# Reading an antibody interface with a DJ-1/PfpI protein

The target is a DJ-1/PfpI domain-containing protein from Lactobacillaceae.

Target sequence: MKQVVFVMLDEYADWEGAYLSSMLNQSDGWEVKTASVRKKVVPIGGFHTVTDLTLDQISSDIDLLILIGGNSWNIENTELKQLIGQRLDNNQSVGAICGADRLSSKEWAIKQS

Starting antibody Fv, numbered sequentially along each chain: VH: EVQLVQSGAEVKKPGASVKVSCKASGYTFTEYDIYWVRQAPGQGLEWIGEIDTRDGDTNFNEKFKSRATLTVDTSTSTAYLELSSLRSEDTAVYYCARDYGDSYWGQGTLVTVSS VL: DIQMTQSPSSLSASVGDRVTITCKASQNISLALAWFQQKPGKAPKGLIRSADKLQSGVPSRFSGSGSGTDFTLTISSLQPEDFATYYCQQDTAYTITFGQGTKVEIK

The predicted pose of the binder on its target:
Amino acid sequence: MKQVVFVMLDEYADWEGAYLSSMLNQSDGWEVKTASVRKKVVPIGGFHTVTDLTLDQISSDIDLLILIGGNSWNIENTELKQLIGQRLDNNQSVGAICGADRLSSKEWAIKQS
Amino acid sequence: EVQLVQSGAEVKKPGASVKVSCKASGYTFTEYDIYWVRQAPGQGLEWIGEIDTRDGDTNFNEKFKSRATLTVDTSTSTAYLELSSLRSEDTAVYYCARDYGDSYWGQGTLVTVSS
Amino acid sequence: DIQMTQSPSSLSASVGDRVTITCKASQNISLALAWFQQKPGKAPKGLIRSADKLQSGVPSRFSGSGSGTDFTLTISSLQPEDFATYYCQQDTAYTITFGQGTKVEIK
């Protein structure tokens, strides 16, 4: 069972992860988890999204880390910065979807090392 | 210094209600959730519920959902647990605790329910 | 509902011993696992958060490990002040549950 974690900060772009998370969650062999700084976050679209984990609870051995863009995205979060850095140093997969106004046509990188 | 200071011990009769306060200091109250746990004499820890200090949204252990009410007063940085329809098995020490980051707990409030 | 099972329920040990306590979750909780110490008449005290992160002010003889469903608390050299009851806790978005506790007693 492979694991993907979607990082969704306050004012995240609700549409940016929706398609990919839906496809992965419906796929055999994938488990979708969500993470943020708190248990509840509010995207640009105003829904109340309950996440599975906080950022410091994301395992280092997950298969894929997806960073969802939005209005609050920054790299000042020390735990997230460390997690991204460790994954890049270990050639582990990180994808990013950026832009609050972007449609799903924007390409993003999923890297396998 | 992060502190959670709880109200004093209570003695109640069956069927009554109790309201326990938890005053936070030393941090920004609305940046962390507050959860409540109880411990009956000689027993383990049992989660009651959790409250989002920003907007008062709550989540409860199903066992307590019908009898427990959690509230916050952000102007005083205080969280409250109210437990109604008390029974003798509700005799316990009740704790508040801060969620996220390093763990901080209140000193506990003994609630004794006896006839 | 996520159940947390600790092993052992109690143990006897001497000062200087290496002590290992395990905690098993009924489903994958990633690193959403914390360890607490409680002495009689006192509130629980946080030791480890996020499975392996030592809390501020906690002695380095305490360590945590594990991910997913199987977690371990280790005390590398037991001290007199370490005789207490230890609890694991899972803390996910929907629920908080505790293990039943492990009492560490002086031999």

Every structure here is predicted, and every effect comes from comparing modelled interfaces rather than from measurement.

## The loops facing target R38, K39 and Q57

What happens when heavy-chain R54I + light-chain T92I replaces polar side chains with hydrophobic ones?

Result: The pair is predicted to be strongly deleterious. Heavy-chain R54 lay against target R38, despite their like charges, and hydrogen-bonded to the target K40 backbone, while the light-chain T92 backbone bonded to target K39. The mutant cannot be placed reliably, and neither mutation can be blamed alone.

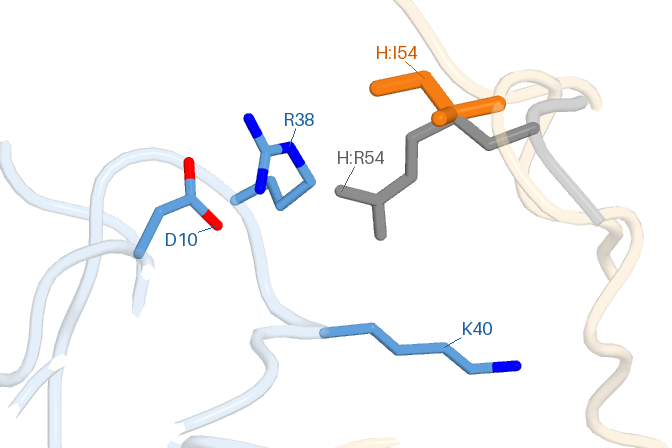
Heavy-chain R54I beside target D10, R38 and K40, with the old side chain gray, the new one orange and target residues blue. Only one of the repeated predictions is pictured each time, with dashes for its possible hydrogen bonds; the text follows the consensus of the predictions, so the two can differ.

How does an aromatic ring fare at light-chain A32F?

Result: Computed binding goes down sharply. The alanine rested against target Q57, and a ring may not fit there, though the mutant's placement is too uncertain to tell.

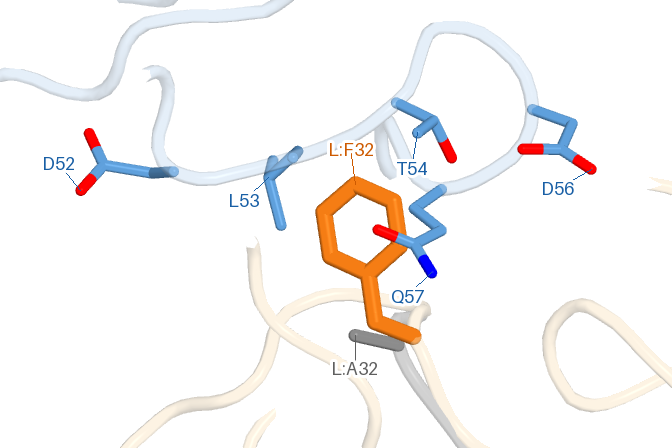
Light-chain A32F laid onto the earlier design's pose, with target D52, L53, T54, D56 and Q57.

What do the tryptophans of light-chain D91W + A93W do in CDR-L3?

Result: Together they are predicted to be very harmful. Light-chain position 91 trades a salt bridge to target K39 and a backbone hydrogen bond to Q57 for packing against T54 and Q57. Light-chain W93 spreads over target R38, K39 and T51 through T54, adding hydrogen bonds where alanine made little contact, while light-chain S67 loses its bond to target S59. More contact need not mean a better interface.

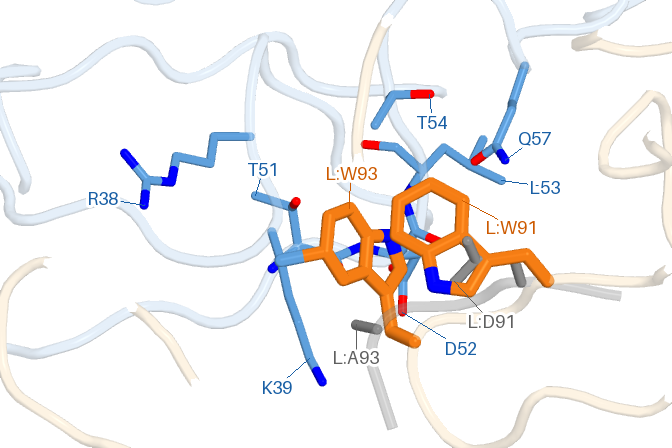
Light-chain D91W + A93W with target R38, K39, T51 through T54 and Q57.

What if light-chain D91G removes that side chain altogether?

Result: This step is predicted to be beneficial, and it replaces the starting design as the running best. Glycine only grazes target K39 and Q57, giving up the aspartate's bonds. Heavy-chain E50 stops packing against target K39, and light-chain S67 lets go of target S59. These losses do not explain the gain; perhaps glycine relieves crowding or backbone strain.

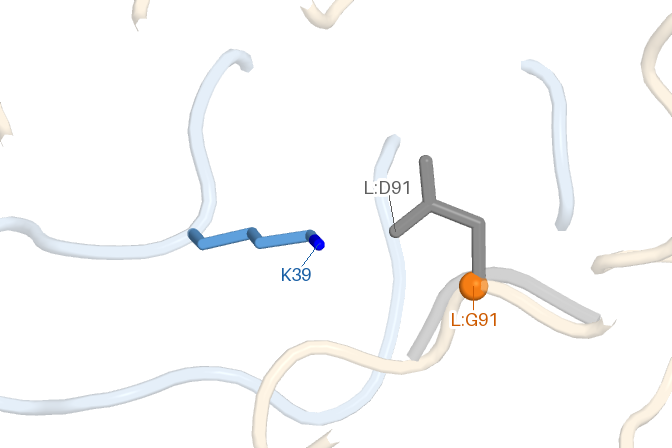
Light-chain D91G beside target K39.

## The margins near target R38 and D56

How does heavy-chain Y32E, an acid near target R38, compare?

Result: A large drop in computed binding follows. Both side chains only brush target R38, so no salt bridge forms. Light-chain S30 gains a hydrogen bond to the target Q57 backbone, which leaves the drop unexplained. The tyrosine may support its own loop.

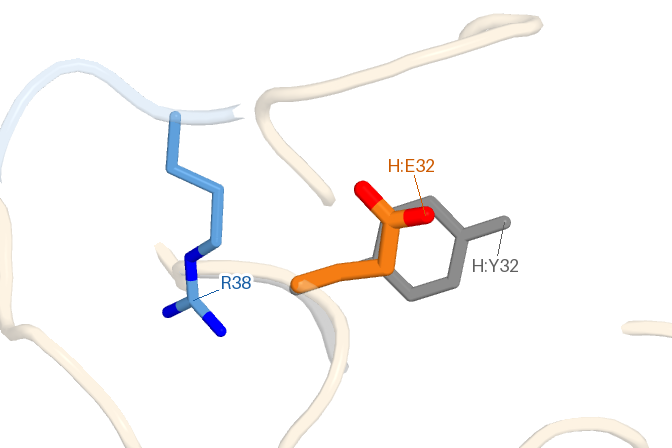
Heavy-chain Y32E beside target R38.

What about removing a charge with light-chain K53I?

Result: The prediction is strongly deleterious. Lysine hardly reached target D56, and isoleucine makes no lasting contact, yet the antibody shifts. Heavy-chain E50 and D52 lose their salt bridges to target K39 and K40 respectively, and heavy-chain Y100 loses its bond to the target K39 backbone. A marginal residue can apparently influence how both chains sit.

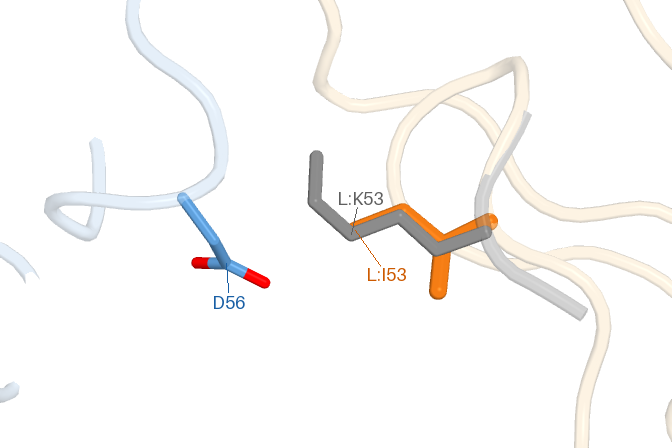
Light-chain K53I beside target D56.

## CDR-L1 and the central loops

What comes of light-chain S30Y + Y94N, which adds one tyrosine and removes another?

Result: Computed binding goes up, and both mutations join light-chain D91G in the running best. Where serine touched only target L53, light-chain Y30 also covers target Q3, E31, K33 and I62 and hydrogen-bonds to E31. Light-chain N28 gains a bond to target E31 too, while light-chain T92 loses its backbone bond to target K39. Light-chain position 94 stays against target V50. A ring with a polar tip plausibly suits the mixed surface around target L53, but this step does not separate the mutations.

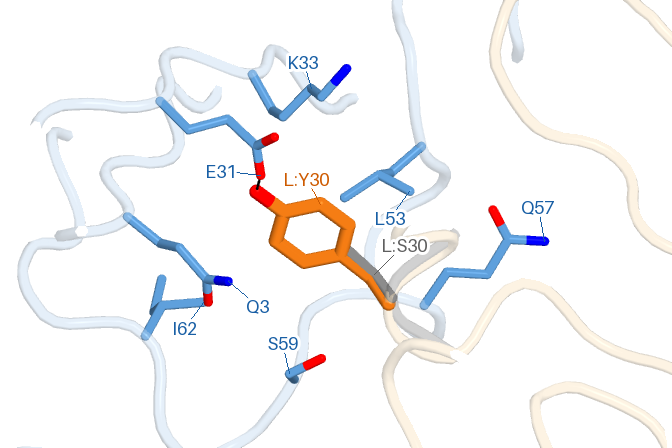
Light-chain S30Y with target Q3, E31, K33, L53 and I62.

Does the flexibility of light-chain A93G change anything?

Result: It is predicted to be neutral and is not carried forward. Alanine skimmed target D52, whereas glycine forms a backbone-to-backbone hydrogen bond with it. The cost of ordering a looser loop may cancel that bond.

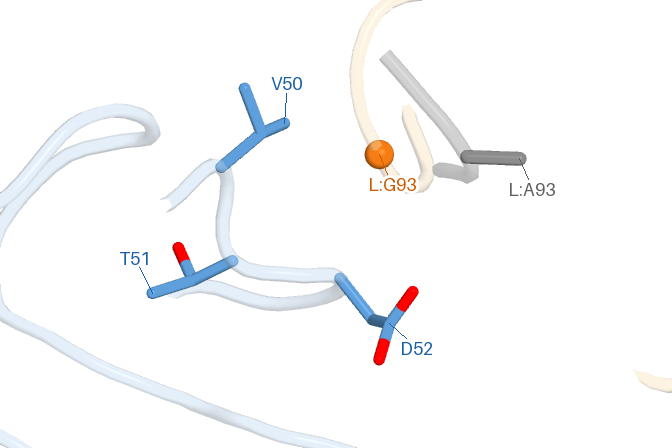
Light-chain A93G with target V50, T51 and D52.

How does CDR-H3 respond to heavy-chain D99W?

Result: Computed binding falls steeply. The salt bridge to target K39 disappears, and tryptophan finds no stable contact in return. Heavy-chain Y100 also stops packing against target K39, and light-chain N28 loses its bond to target E31. The aspartate probably both pairs with the lysine and positions it.

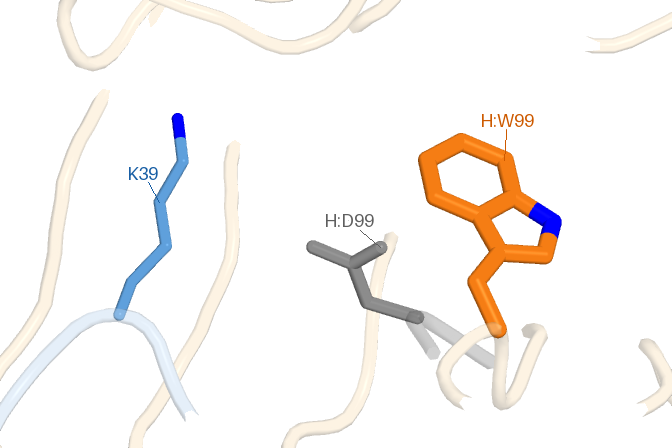
Heavy-chain D99W beside target K39.

What does a positive charge do at light-chain T92K?

Result: The mutation is predicted to be harmful. Threonine had only glancing contact with target D52 and L53. Lysine packs against target L53 but comes close to target K33, so repulsion likely outweighs the packing.

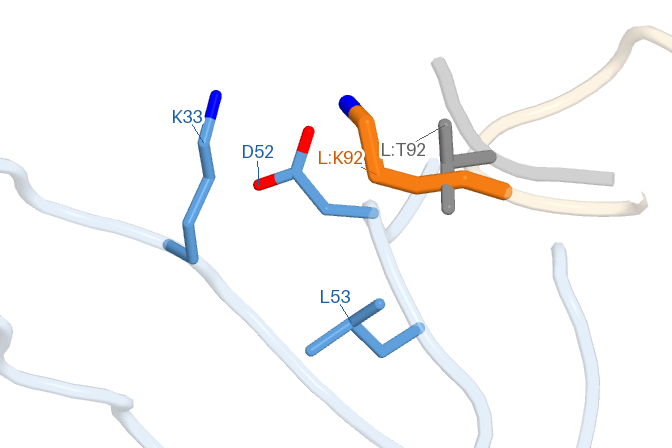
Light-chain T92K with target K33, D52 and L53.

Aromatic or aliphatic: what does light-chain Y30I tell us?

Result: Isoleucine is predicted to be highly deleterious. It keeps target K33 and L53 but gives up Q3, I62 and the hydrogen bond to E31. Light-chain N28 and L31 lose bonds to target E31 and Q57, as does heavy-chain D57 to target H48. New contacts from light-chain S50 and K53 to target Q57 and D56 do not compensate, suggesting that tyrosine's reach and hydroxyl matter.

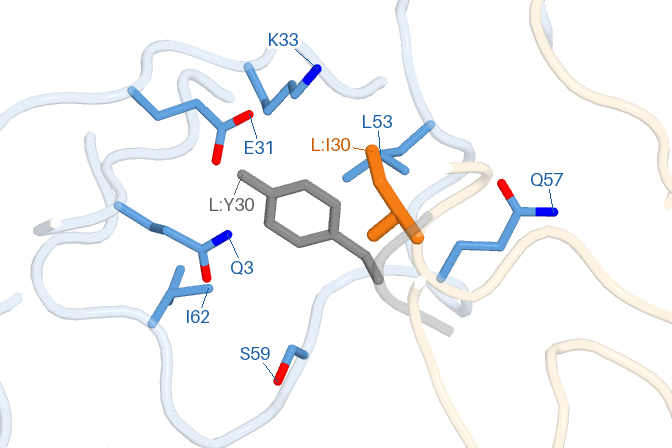
Light-chain Y30I with target Q3, E31, K33, L53 and I62.

What happens when a neutralized acid accompanies the glycine, in light-chain D52N + A93G?

Result: Computed binding goes down. Light-chain G93 again bonds to the target D52 backbone, while light-chain position 52 has no persistent target contact before or after. Since A93G alone was neutral, D52N is the likely cause, for reasons the contacts do not reveal.

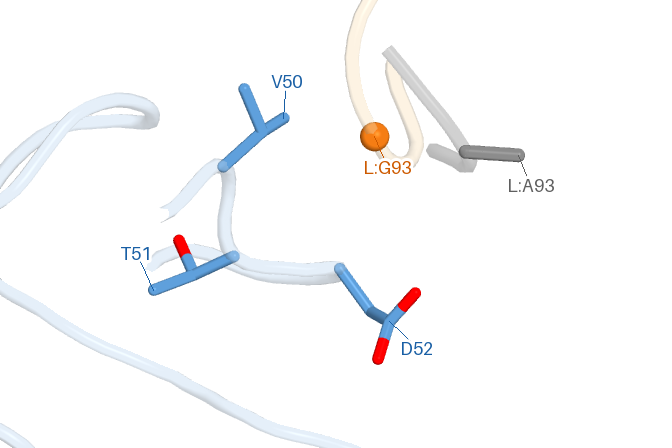
Light-chain A93G near target V50, T51 and D52.

How does light-chain Y30K fare, with both target E31 and K33 nearby?

Result: This change is predicted to be very harmful. The ring's broad packing is removed, and no dependable arrangement of the complex emerges. Taken with isoleucine, this suggests that neither length nor hydrophobicity alone replaces tyrosine.

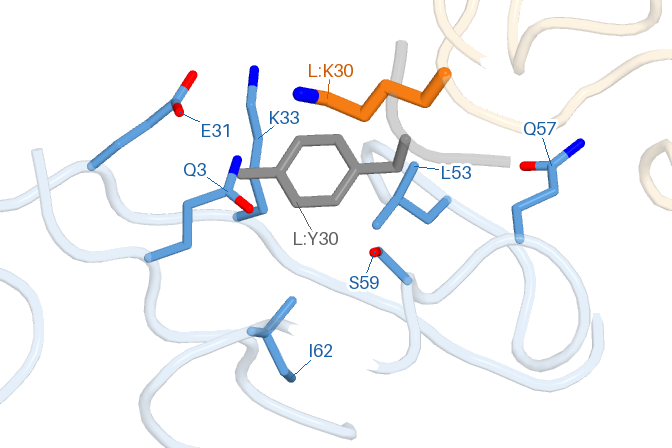
Light-chain Y30K with target Q3, E31, K33, L53 and I62.

## Around the target's basic loop and D56

What if an acid moves between chains, through heavy-chain D55N + light-chain N94D?

Result: The exchange is predicted to be deleterious. Heavy-chain position 55 loses its salt bridge to target K40 and merely brushes H48. Heavy-chain D52 also loses target K40, and heavy-chain E31 its backbone bond to target R38. Light-chain position 94 still meets target V50, so the visible damage lies with the heavy chain, although neither mutation is tested alone.

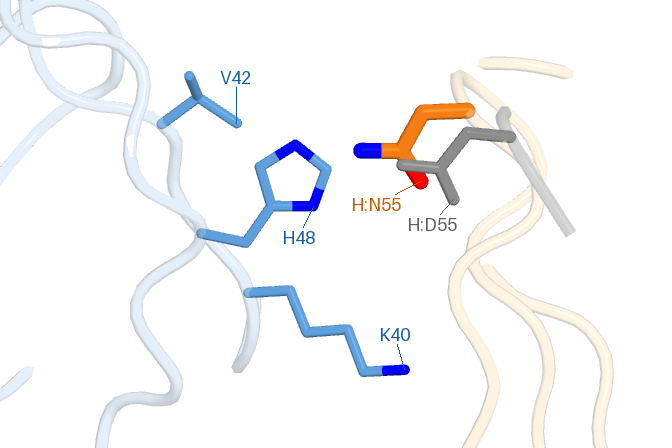
Heavy-chain D55N with target K40, V42 and H48.

What follows from shrinking one side chain and lengthening another, in heavy-chain Y32A + light-chain G91K?

Result: Computed binding goes down by a wide margin. Heavy-chain position 32 remains at the edge of target R38, and light-chain position 91 swaps faint contact with target K39 and D52 for faint contact with Q57. Heavy-chain D99 loses its salt bridge to target K39, and heavy-chain Y100 its packing against target K39 and T54. The new lysine might disturb this acidic pocket, but losing the tyrosine could also be responsible.

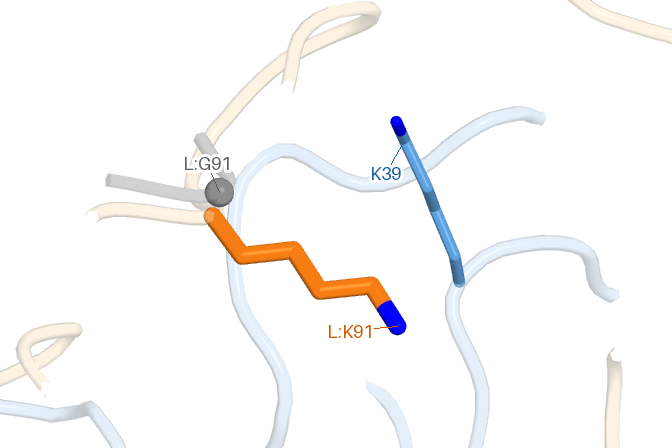
Light-chain G91K beside target K39.

What does light-chain S50R do opposite the acidic target D56?

Result: Arginine is predicted to be strongly harmful. Serine hydrogen-bonded to the target D56 side chain; arginine still packs there but bonds to the backbone and forms no salt bridge. The spacing seems to suit a short polar residue.

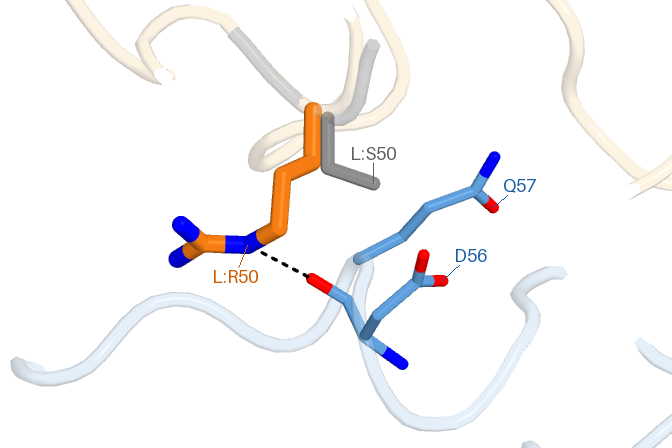
Light-chain S50R with target D56 and Q57.

How about trimming both chains with heavy-chain T58A + light-chain A93G?

Result: The pair is predicted to be harmless but no help, so the running best stands. Heavy-chain position 58 has no consistent target contact either way, and light-chain G93 repeats its backbone bond to target D52.

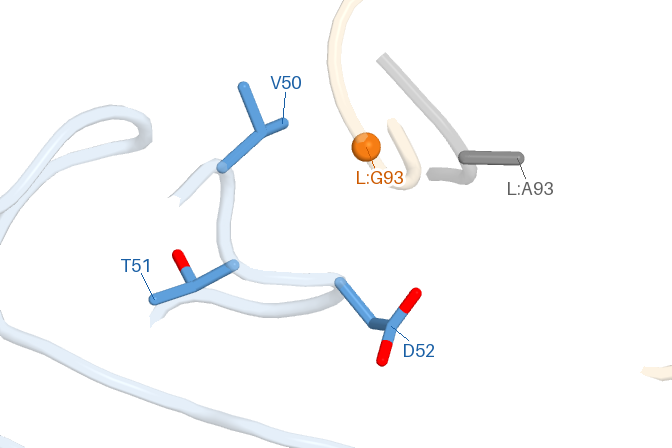
Light-chain A93G alongside target V50, T51 and D52.

What happens when heavy-chain D33V keeps a similar size but drops the charge?

Result: Computed binding declines greatly. The salt bridge to target R38 dwindles to a passing touch, and heavy-chain D99 loses its bridge to target K39 as well. These acids appear to work as a network.

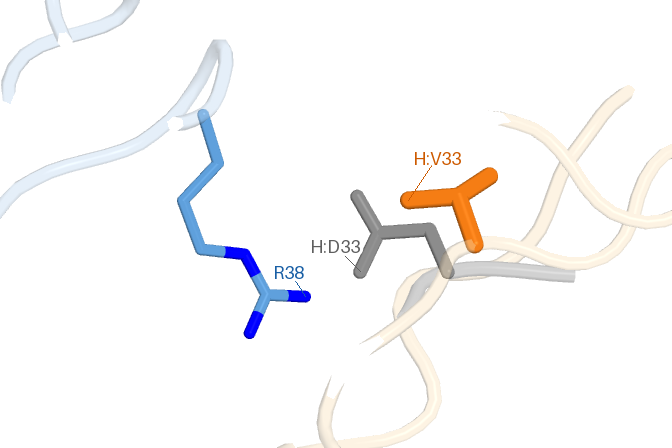
Heavy-chain D33V beside target R38.

## The interface as a whole

The overall best carries light-chain S30Y + D91G + Y94N with an unchanged heavy chain. It is predicted to bind better than the start, and its modelled interface is moderately confident.

Final design: VH: EVQLVQSGAEVKKPGASVKVSCKASGYTFTEYDIYWVRQAPGQGLEWIGEIDTRDGDTNFNEKFKSRATLTVDTSTSTAYLELSSLRSEDTAVYYCARDYGDSYWGQGTLVTVSS VL: DIQMTQSPSSLSASVGDRVTITCKASQNIYLALAWFQQKPGKAPKGLIRSADKLQSGVPSRFSGSGSGTDFTLTISSLQPEDFATYYCQQGTANTITFGQGTKVEIK

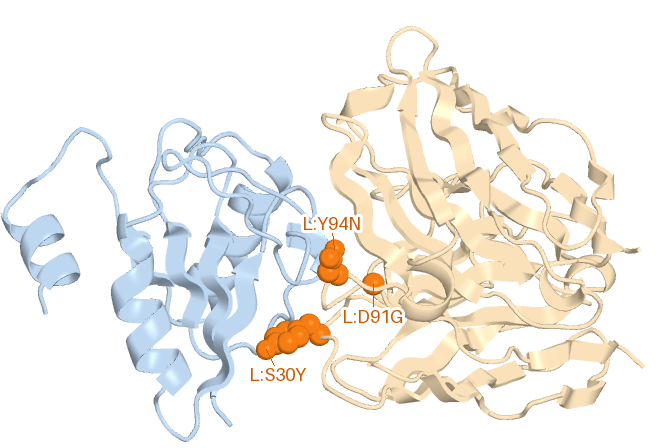
The final complex, with the target pale blue, the antibody pale orange and the side chains that differ from the start as orange spheres.

So what does this target want? The predictions favor acids around its basic loop: heavy-chain D33 and D52 at target R38, heavy-chain E50 and D99 at target K39, and heavy-chain D52, D55 and D57 at target K40, with the ring of heavy-chain Y100 packed alongside.

On the light chain, they favor tyrosine at position 30 for the patch around target E31 and L53. Light-chain L31 and the small A32 lie against target Q57, while light-chain R49 and the short, polar S50 hold target D56. Glycine is preferred at light-chain position 91.

The predictions argue against removing the heavy-chain acids that meet the basic loop, adding bulk at light-chain positions 32 or 91, and placing long basic side chains at light-chain positions 30, 50 or 92. They also favor keeping heavy-chain Y32 and light-chain K53, however little these touch the target.